# Substitutions in a minibinder against a BMC domain-containing protein

The target is a BMC domain-containing protein.

Target sequence: MTQEALGLVETRGLVAAIEAADSMVKAADVTLVGSEKIGSGLVTIMVRGDVGAVKAATEVGAQAAGKLGELVAVHVIPRPHGDVEKILPQA

Starting minibinder: MSKVKQILRIIAEIIEESDEDTDDYSDIYSHVYGIIADRDPELAERFESKIRALSDDGRVTKDELVKALREIADE

The two are predicted to dock like this:
């Protein structure tokens, strides 16, 4: 079975996080998995979908975050190992 | 569940977990309203109506914003 890709956009600032989440789902066919508050105002937005969709979404989300706050990091995991599923937030 | 309702629930989660210096989320409300209005203007009007019913003085608190978002997501 093909595992979905995982995209993470880490931001500083509440508005940046909200706008990144909105922009990512507008840009591509991805599913928002959730968010994680890391501390120090950092929020990570997580999406899943085909690797192409996830790459497109994270690029757009990163641009939106940078306009409204601080873009800290972007990560795309094309084929997450099975153990990654254990650490993902569940809705 | 529609994608709009899914994003509303995630936005509510982000706001609920936030830790701002004050309980004045009026600027956040304005950004969220715009996000909703771009997708569904009628839903944005319902969102605004719920905020007006909860807010006493034009200031929007975290709890009011989260409650309104979750209510329209469940409609």
């Amino acid at each position: 079975m093909t595992q979905e890709a995982l995209g993470l956009v880490e931001t500083r600032g509440l508005v940046a996080a909200i706008e990144a989440a909105d922009s990512m789902v507008k840009a591509a066919d991805v599913t928002l998995v959730g968010s994680e508050k890391i501390g120090s105002g950092l929020v990570t937005i997580m999406v899943r979908g085909d690797v192409g969709a996830v790459k497109a979404a994270t690029e757009v989300g990163a641009q939106a975050a940078g306009k409204l706050g601080e873009l800290v990091a972007v990560h795309v995991i094309p084929r997450p190992h099975g153990d990654v599923e254990k650490i993902l937030p569940q809705a | 569940m529609s994608k709009v309702k899914q994003i509303l629930r995630i936005i509510a989660e982000i706001i609920e977990e936030s830790d701002e210096d004050t309980d004045d989320y009026s600027d956040i409300y304005s950004h969220v309203y715009g996000i909703i209005a771009d997708r569904d203007p009628e839903l944005a009007e319902r969102f605004e109506s719920k905020i007006r019913a909860l807010s006493d003085d034009g200031r929007v608190t975290k709890d009011e914003l989260v409650k309104a978002l979750r209510e329209i997501a469940d409609e």

All structures and effects on binding described here are computed predictions, not experimental measurements.

1. The first mutant combines I7L and H31F. In the starting design, binder Ile7 in helix 1 rests against target Asp22 and Leu32, and His31 in helix 2 against target Val15. Once both substitutions are made, the binder is predicted to grip the target more tightly. Leu7 adds target Ala21 to its partners, Phe31 spreads across target Val15, Ile18, Glu19 and Leu68, and binder Asp19 gains a salt bridge with target Lys37. Fuller nonpolar packing probably helps, although neither substitution can be credited alone. This mutant becomes the reference, meaning the best design so far.

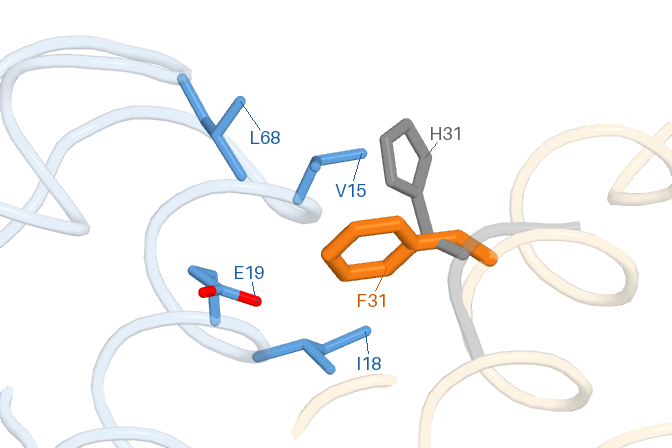
H31F beside target Val15, Ile18, Glu19 and Leu68, with the old side chain in gray, the new one in orange and target residues in blue. In every panel, a dashed line is a polar contact in that particular model; only those that persist from model to model count as bonds in the text.

2. E13K and I28E alter binder Glu13, which grazes target Gly34 and Ser35, and Ile28, which lies against target Leu14. Incorporating them is not expected to alter affinity appreciably. Lys13 hydrogen-bonds to the backbone of target Ser35, and Glu28 still meets Leu14. The substitutions may each be neutral or may offset one another, and the reference stands.

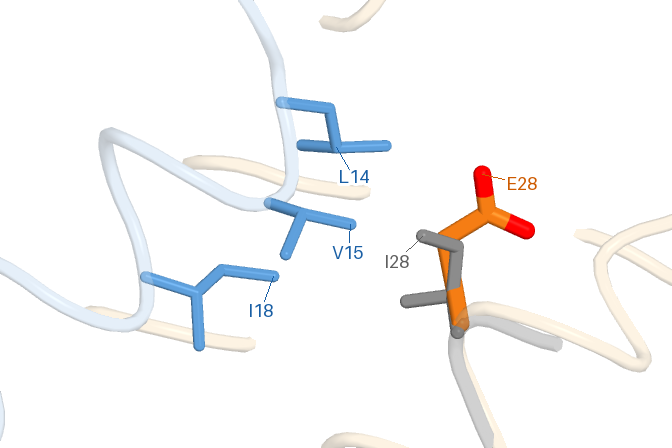
I28E near target Leu14, Val15 and Ile18.

3. The next mutant carries K3D, E17K and I35V. Binder Lys3 only brushes target Val25 and the Ala28–Val30 loop, Glu17 lies along target Lys37 with a backbone hydrogen bond, and Ile35 touches target Asp22. The modelled interface is plausibly as stable as before. Asp3 makes no lasting contact, Lys17 stays against Lys37 but bonds to the target Ser35 backbone, and Val35 still reaches Asp22. Binder Ile14 loses contact with Ser35. The surviving packing may explain why two charge reversals are tolerated. Nothing is carried forward.

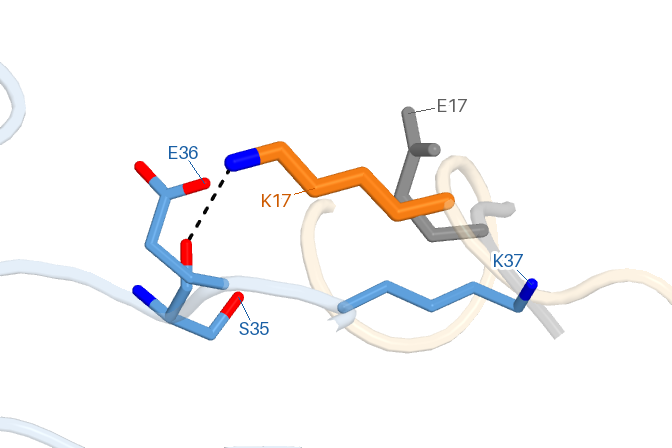
E17K beside target Ser35, Glu36 and Lys37.

4. Q6I, L7I and V32I replace binder Gln6, which hydrogen-bonds to the target Leu32 backbone, Leu7, which contacts target Ala21, Asp22 and Leu32, and Val32, which touches target Ile18. The predicted change in binding is a decrease. Ile6 cannot form the hydrogen bond, and Ile7 trades Ala21 and Asp22 for target Val25. Ile32 keeps Ile18, while binder Ile14 gains target Val43. The lost bond and the shifted packing are both plausible causes, and the reference is retained.

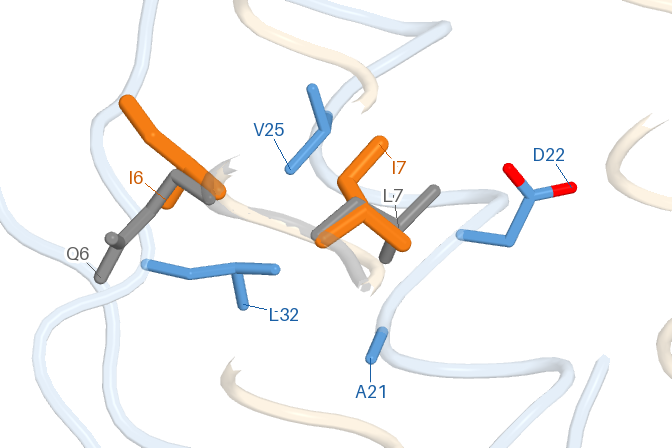
L7I and Q6I near target Ala21, Asp22, Val25 and Leu32.

5. K3F, I11F and R39T are introduced together. Binder Lys3 is marginal to the interface, Ile11 sits on target Ile18, and Arg39 forms a salt bridge and hydrogen bond with target Asp22 while lying against Lys26. The mutant is predicted to bind the target far worse. Phe3 reaches target Val25, Phe11 meets Ile18 and Asp22, and Thr39 bonds to Lys26 but leaves Asp22. Binder Leu7 also loses target Ala21, and binder Asp38 loses its salt bridge with Lys26. Crowding by Phe11 and the lost polar links may both contribute. The mutant is discarded.

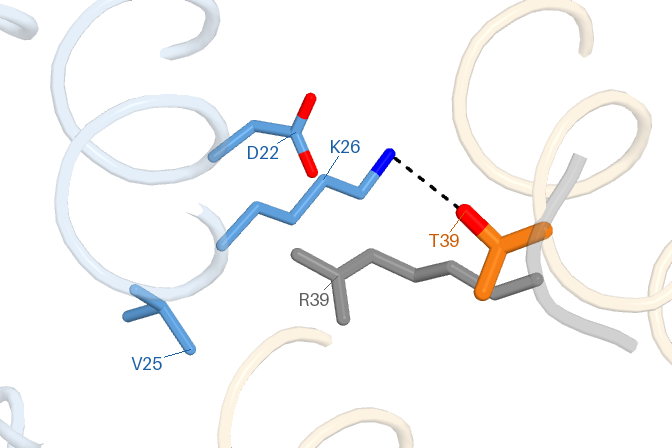
R39T beside target Asp22, Val25 and Lys26.

6. I10T shortens a binder side chain that rests on target Leu32 and Gly34. Once it is made, the binder is expected to hold the target about as tightly as the reference does. Thr10 only skims Leu32, Gly34 and Ser35, which suggests that close packing here contributes little. The reference keeps Ile10.

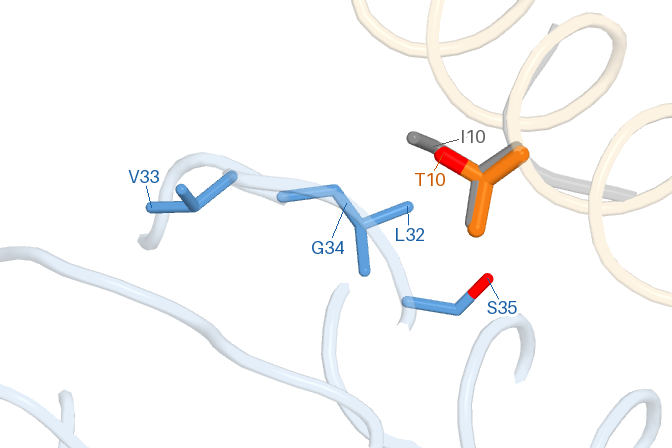
I10T beside target Leu32, Val33, Gly34 and Ser35.

7. This mutant combines E13K, R39H and E71R. Binder Glu13 grazes target Gly34 and Ser35, Arg39 engages target Asp22 and Lys26, and Glu71 in helix 4 has no stable target contact. Incorporating the substitutions is predicted to boost affinity. Lys13 bonds to the Ser35 backbone, His39 hydrogen-bonds to Asp22 and stays against Lys26, and Arg71 makes no lasting contact. The salt bridge at position 39 thus appears dispensable, and histidine may place less positive charge beside Lys26. No substitution is isolated, and E13K brought no net gain alongside I28E. All three enter the new reference.

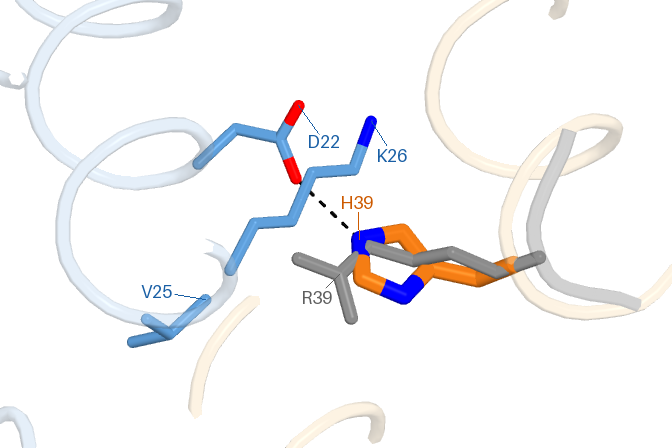
R39H beside target Asp22, Val25 and Lys26.

8. I10T returns with E48K and K62R. Binder Ile10 contacts target Leu32 and Gly34, whereas Glu48 in helix 3 and Lys62 in helix 4 have no persistent partner on the target. The computed interface is plausibly just as stable afterwards. Thr10 keeps both contacts, and Lys48 and Arg62 gain none, consistent with an essentially unaltered binding surface. The reference stands.

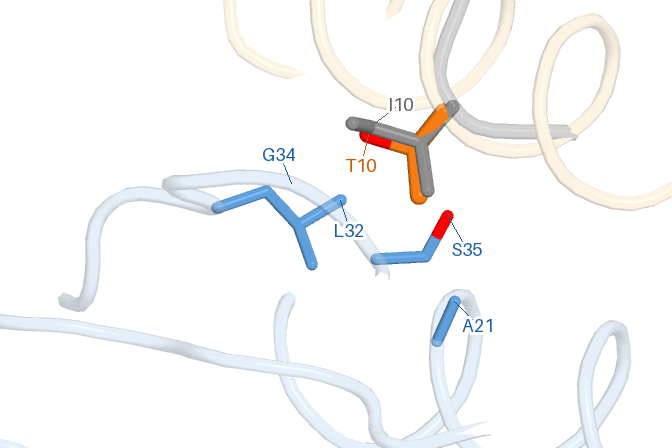
I10T near target Ala21, Leu32, Gly34 and Ser35.

9. E17S and F31Y alter binder Glu17, which lies along target Lys37, and Phe31, which covers target Val15, Ile18, Glu19 and Leu68. The computed effect on binding is a decrease. Ser17 retains the packing and backbone bond with Lys37, and Tyr31 gains a hydrogen bond to Glu19 but loses Leu68. The hydroxyl may suit this largely nonpolar patch poorly, although the shorter side chain at position 17 could also be responsible. Neither substitution is kept.

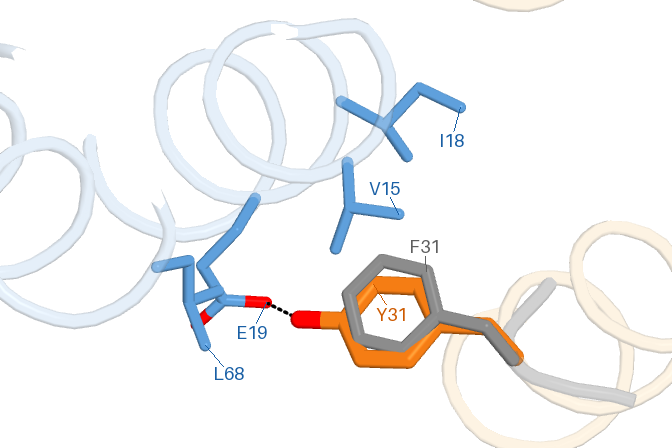
F31Y beside target Val15, Ile18, Glu19 and Leu68.

10. L7K places a charge where binder Leu7 contacts target Ala21, Asp22 and Leu32. The mutant is predicted to bind the target worse. Lys7 forms a salt bridge with Asp22 but gives up Ala21, and binder His39 loses its hydrogen bond to Asp22. The new ion pair probably fails to repay the loss of nonpolar fit and of an existing bond. Leu7 stays in the reference.

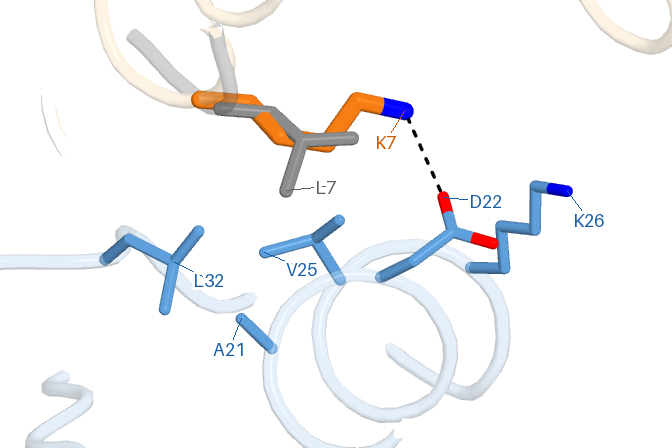
L7K among target Ala21, Asp22, Val25, Lys26 and Leu32.

11. M1S replaces the binder's N-terminal methionine, which has no stable contact with the target. With this substitution, the binder is predicted to grip the target more tightly than the reference does. Ser1 makes no lasting contact either, so the contacts do not explain the gain. The mutant becomes the reference.

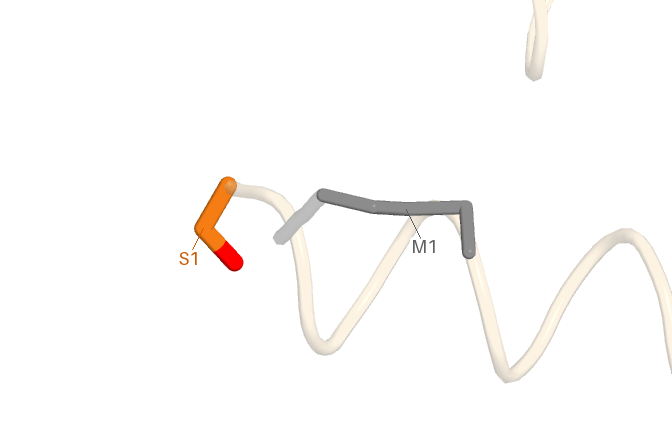
M1S, with the old binder laid onto the new pose and no target residue close enough to be drawn.

12. E17L changes binder Glu17, which lies against target Lys37 and bonds to it through the backbone. Incorporating it is expected to reduce affinity. Leu17 keeps these interactions and adds target Glu36, while binder Ile14 gains target Ile18. A hydrophobic side chain may be ill suited to such charged neighbours. Loss of negative charge is a less convincing explanation, since the mutant containing E17K was tolerated. Glu17 is retained.

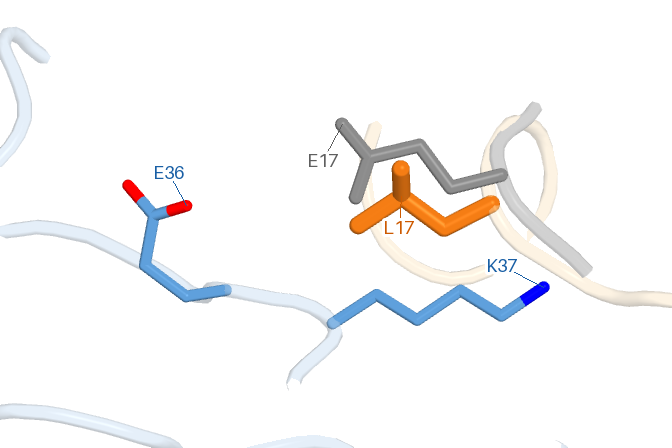
E17L beside target Glu36 and Lys37.

13. Y33R alters binder Tyr33, a helix 2 residue without a persistent target contact. The predicted interface is plausibly as stable as that of the reference. Arg33 also stays clear of the target, which probably accounts for the neutral result, and a further hydrogen bond from binder Lys13 to target Ser35 brings no evident benefit. The substitution is not adopted.

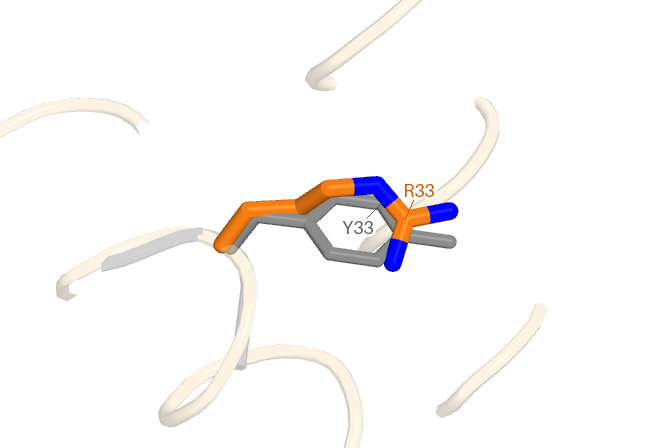
Y33R, with no target residue close enough to be drawn.

14. I14A and I15R replace neighbouring residues in binder helix 1, where Ile14 rests on target Ala17 and Ile45, and Ile15 on target Ile18. The predicted change in binding is a large decrease. The mutant cannot be placed reliably on the target, so its contacts are unknown. Alanine presumably leaves a gap and arginine brings charge into a hydrophobic patch, but their effects cannot be separated. Both isoleucines stay.

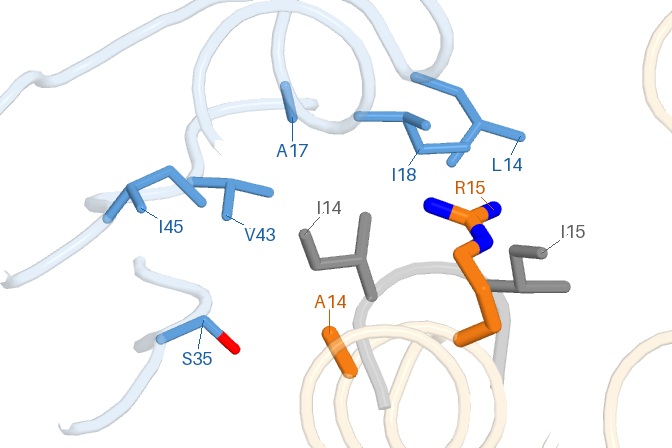
I14A and I15R, laid onto the earlier design's pose near target Leu14, Ala17, Ile18, Ser35, Val43 and Ile45.

15. This mutant carries K13E, F31N and I35K. Binder Lys13 bonds to the target Ser35 backbone, Phe31 covers target Val15, Ile18, Glu19 and Leu68, and Ile35 touches target Asp22. It is predicted to bind less well than the reference. Glu13 loses the hydrogen bond, and Asn31 scarcely reaches Ile18. Lys35 lies across Ile18, Glu19 and Asp22, forming a salt bridge with Glu19, and binder Ile14 gains target Leu14 and Ile18. These additions apparently do not make up for the lost ring and hydrogen bond, and the mutant is set aside.

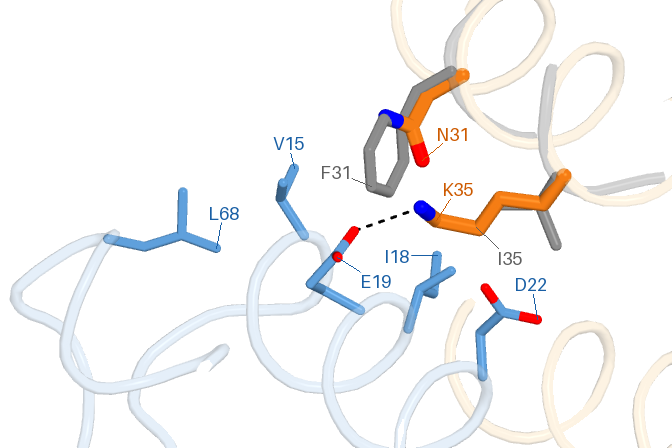
I35K and F31N near target Val15, Ile18, Glu19, Asp22 and Leu68.

16. Y25F removes the hydroxyl from binder Tyr25, a loop residue lying against target Leu14. The binder is then expected to grip the target about as tightly as before. Phe25 only brushes Leu14, and binder Val32 loses target Ile18, suggesting that these contacts have some latitude. The reference is unchanged.

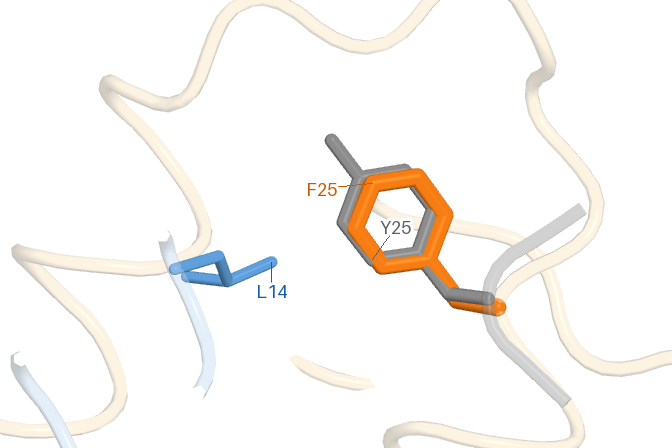
Y25F beside target Leu14.

17. I10T is combined with S49G and D63G. Binder Ile10 contacts target Leu32 and Gly34, while Ser49 in helix 3 and Asp63 in helix 4 make no lasting target contact. Incorporating these substitutions is predicted to leave affinity much the same. Thr10 preserves both contacts and neither glycine gains any, again suggesting that position 10 accepts a smaller side chain. None is carried forward.

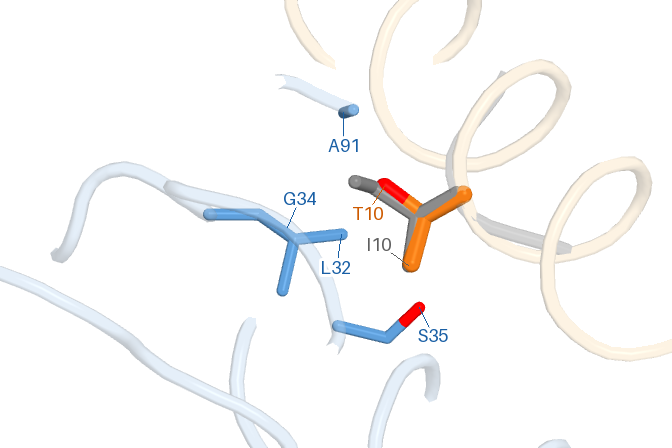
I10T near target Leu32, Gly34, Ser35 and Ala91.

The best design overall is mutant 11, which carries M1S, I7L, E13K, H31F, R39H and E71R. It is predicted to bind far better than the starting design, and its interface is modelled with confidence.

Final sequence: SSKVKQLLRIIAKIIEESDEDTDDYSDIYSFVYGIIADHDPELAERFESKIRALSDDGRVTKDELVKALRRIADE

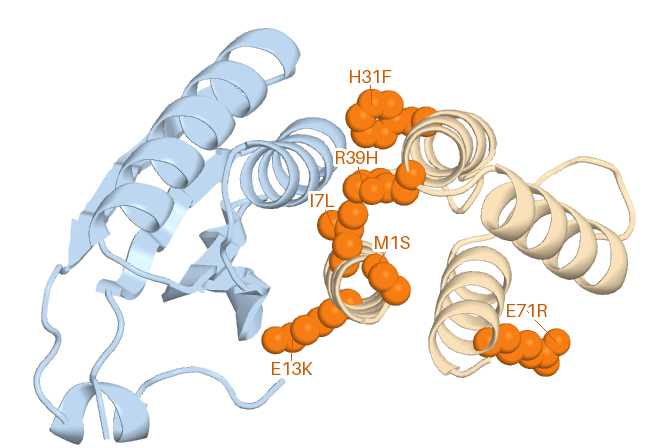
The final complex, with the target in pale blue, the binder in pale orange and side chains that differ from the start as orange spheres.

On this target, the predictions favor a hydrophobic centre supplied by binder helices 1 and 2. Leucine at position 7 fits against target Ala21, Asp22 and Leu32, isoleucines at 11, 14 and 15 cover target Ala17, Ile18 and Ile45, and phenylalanine at 31 spans target Val15, Ile18, Glu19 and Leu68.

Around this centre, they favor polar partners: binder Gln6 and Lys13 for the backbone of target Leu32 and Ser35, Asp19 and a long polar residue at 17 for target Lys37, and Asp38 and His39 for target Lys26 and Asp22, respectively. Position 10 accepts either isoleucine or threonine, and position 25 either tyrosine or phenylalanine.

The predictions disfavor lysine at 7 and leucine at 17. On the less direct evidence of combined substitutions, they also disfavor shrinking Ile14 while charging Ile15, enlarging Ile11, placing threonine at 39, and making positions 6 and 31 nonpolar and polar, respectively. A new salt bridge or hydrogen bond is not expected to help when it comes at the expense of the central packing.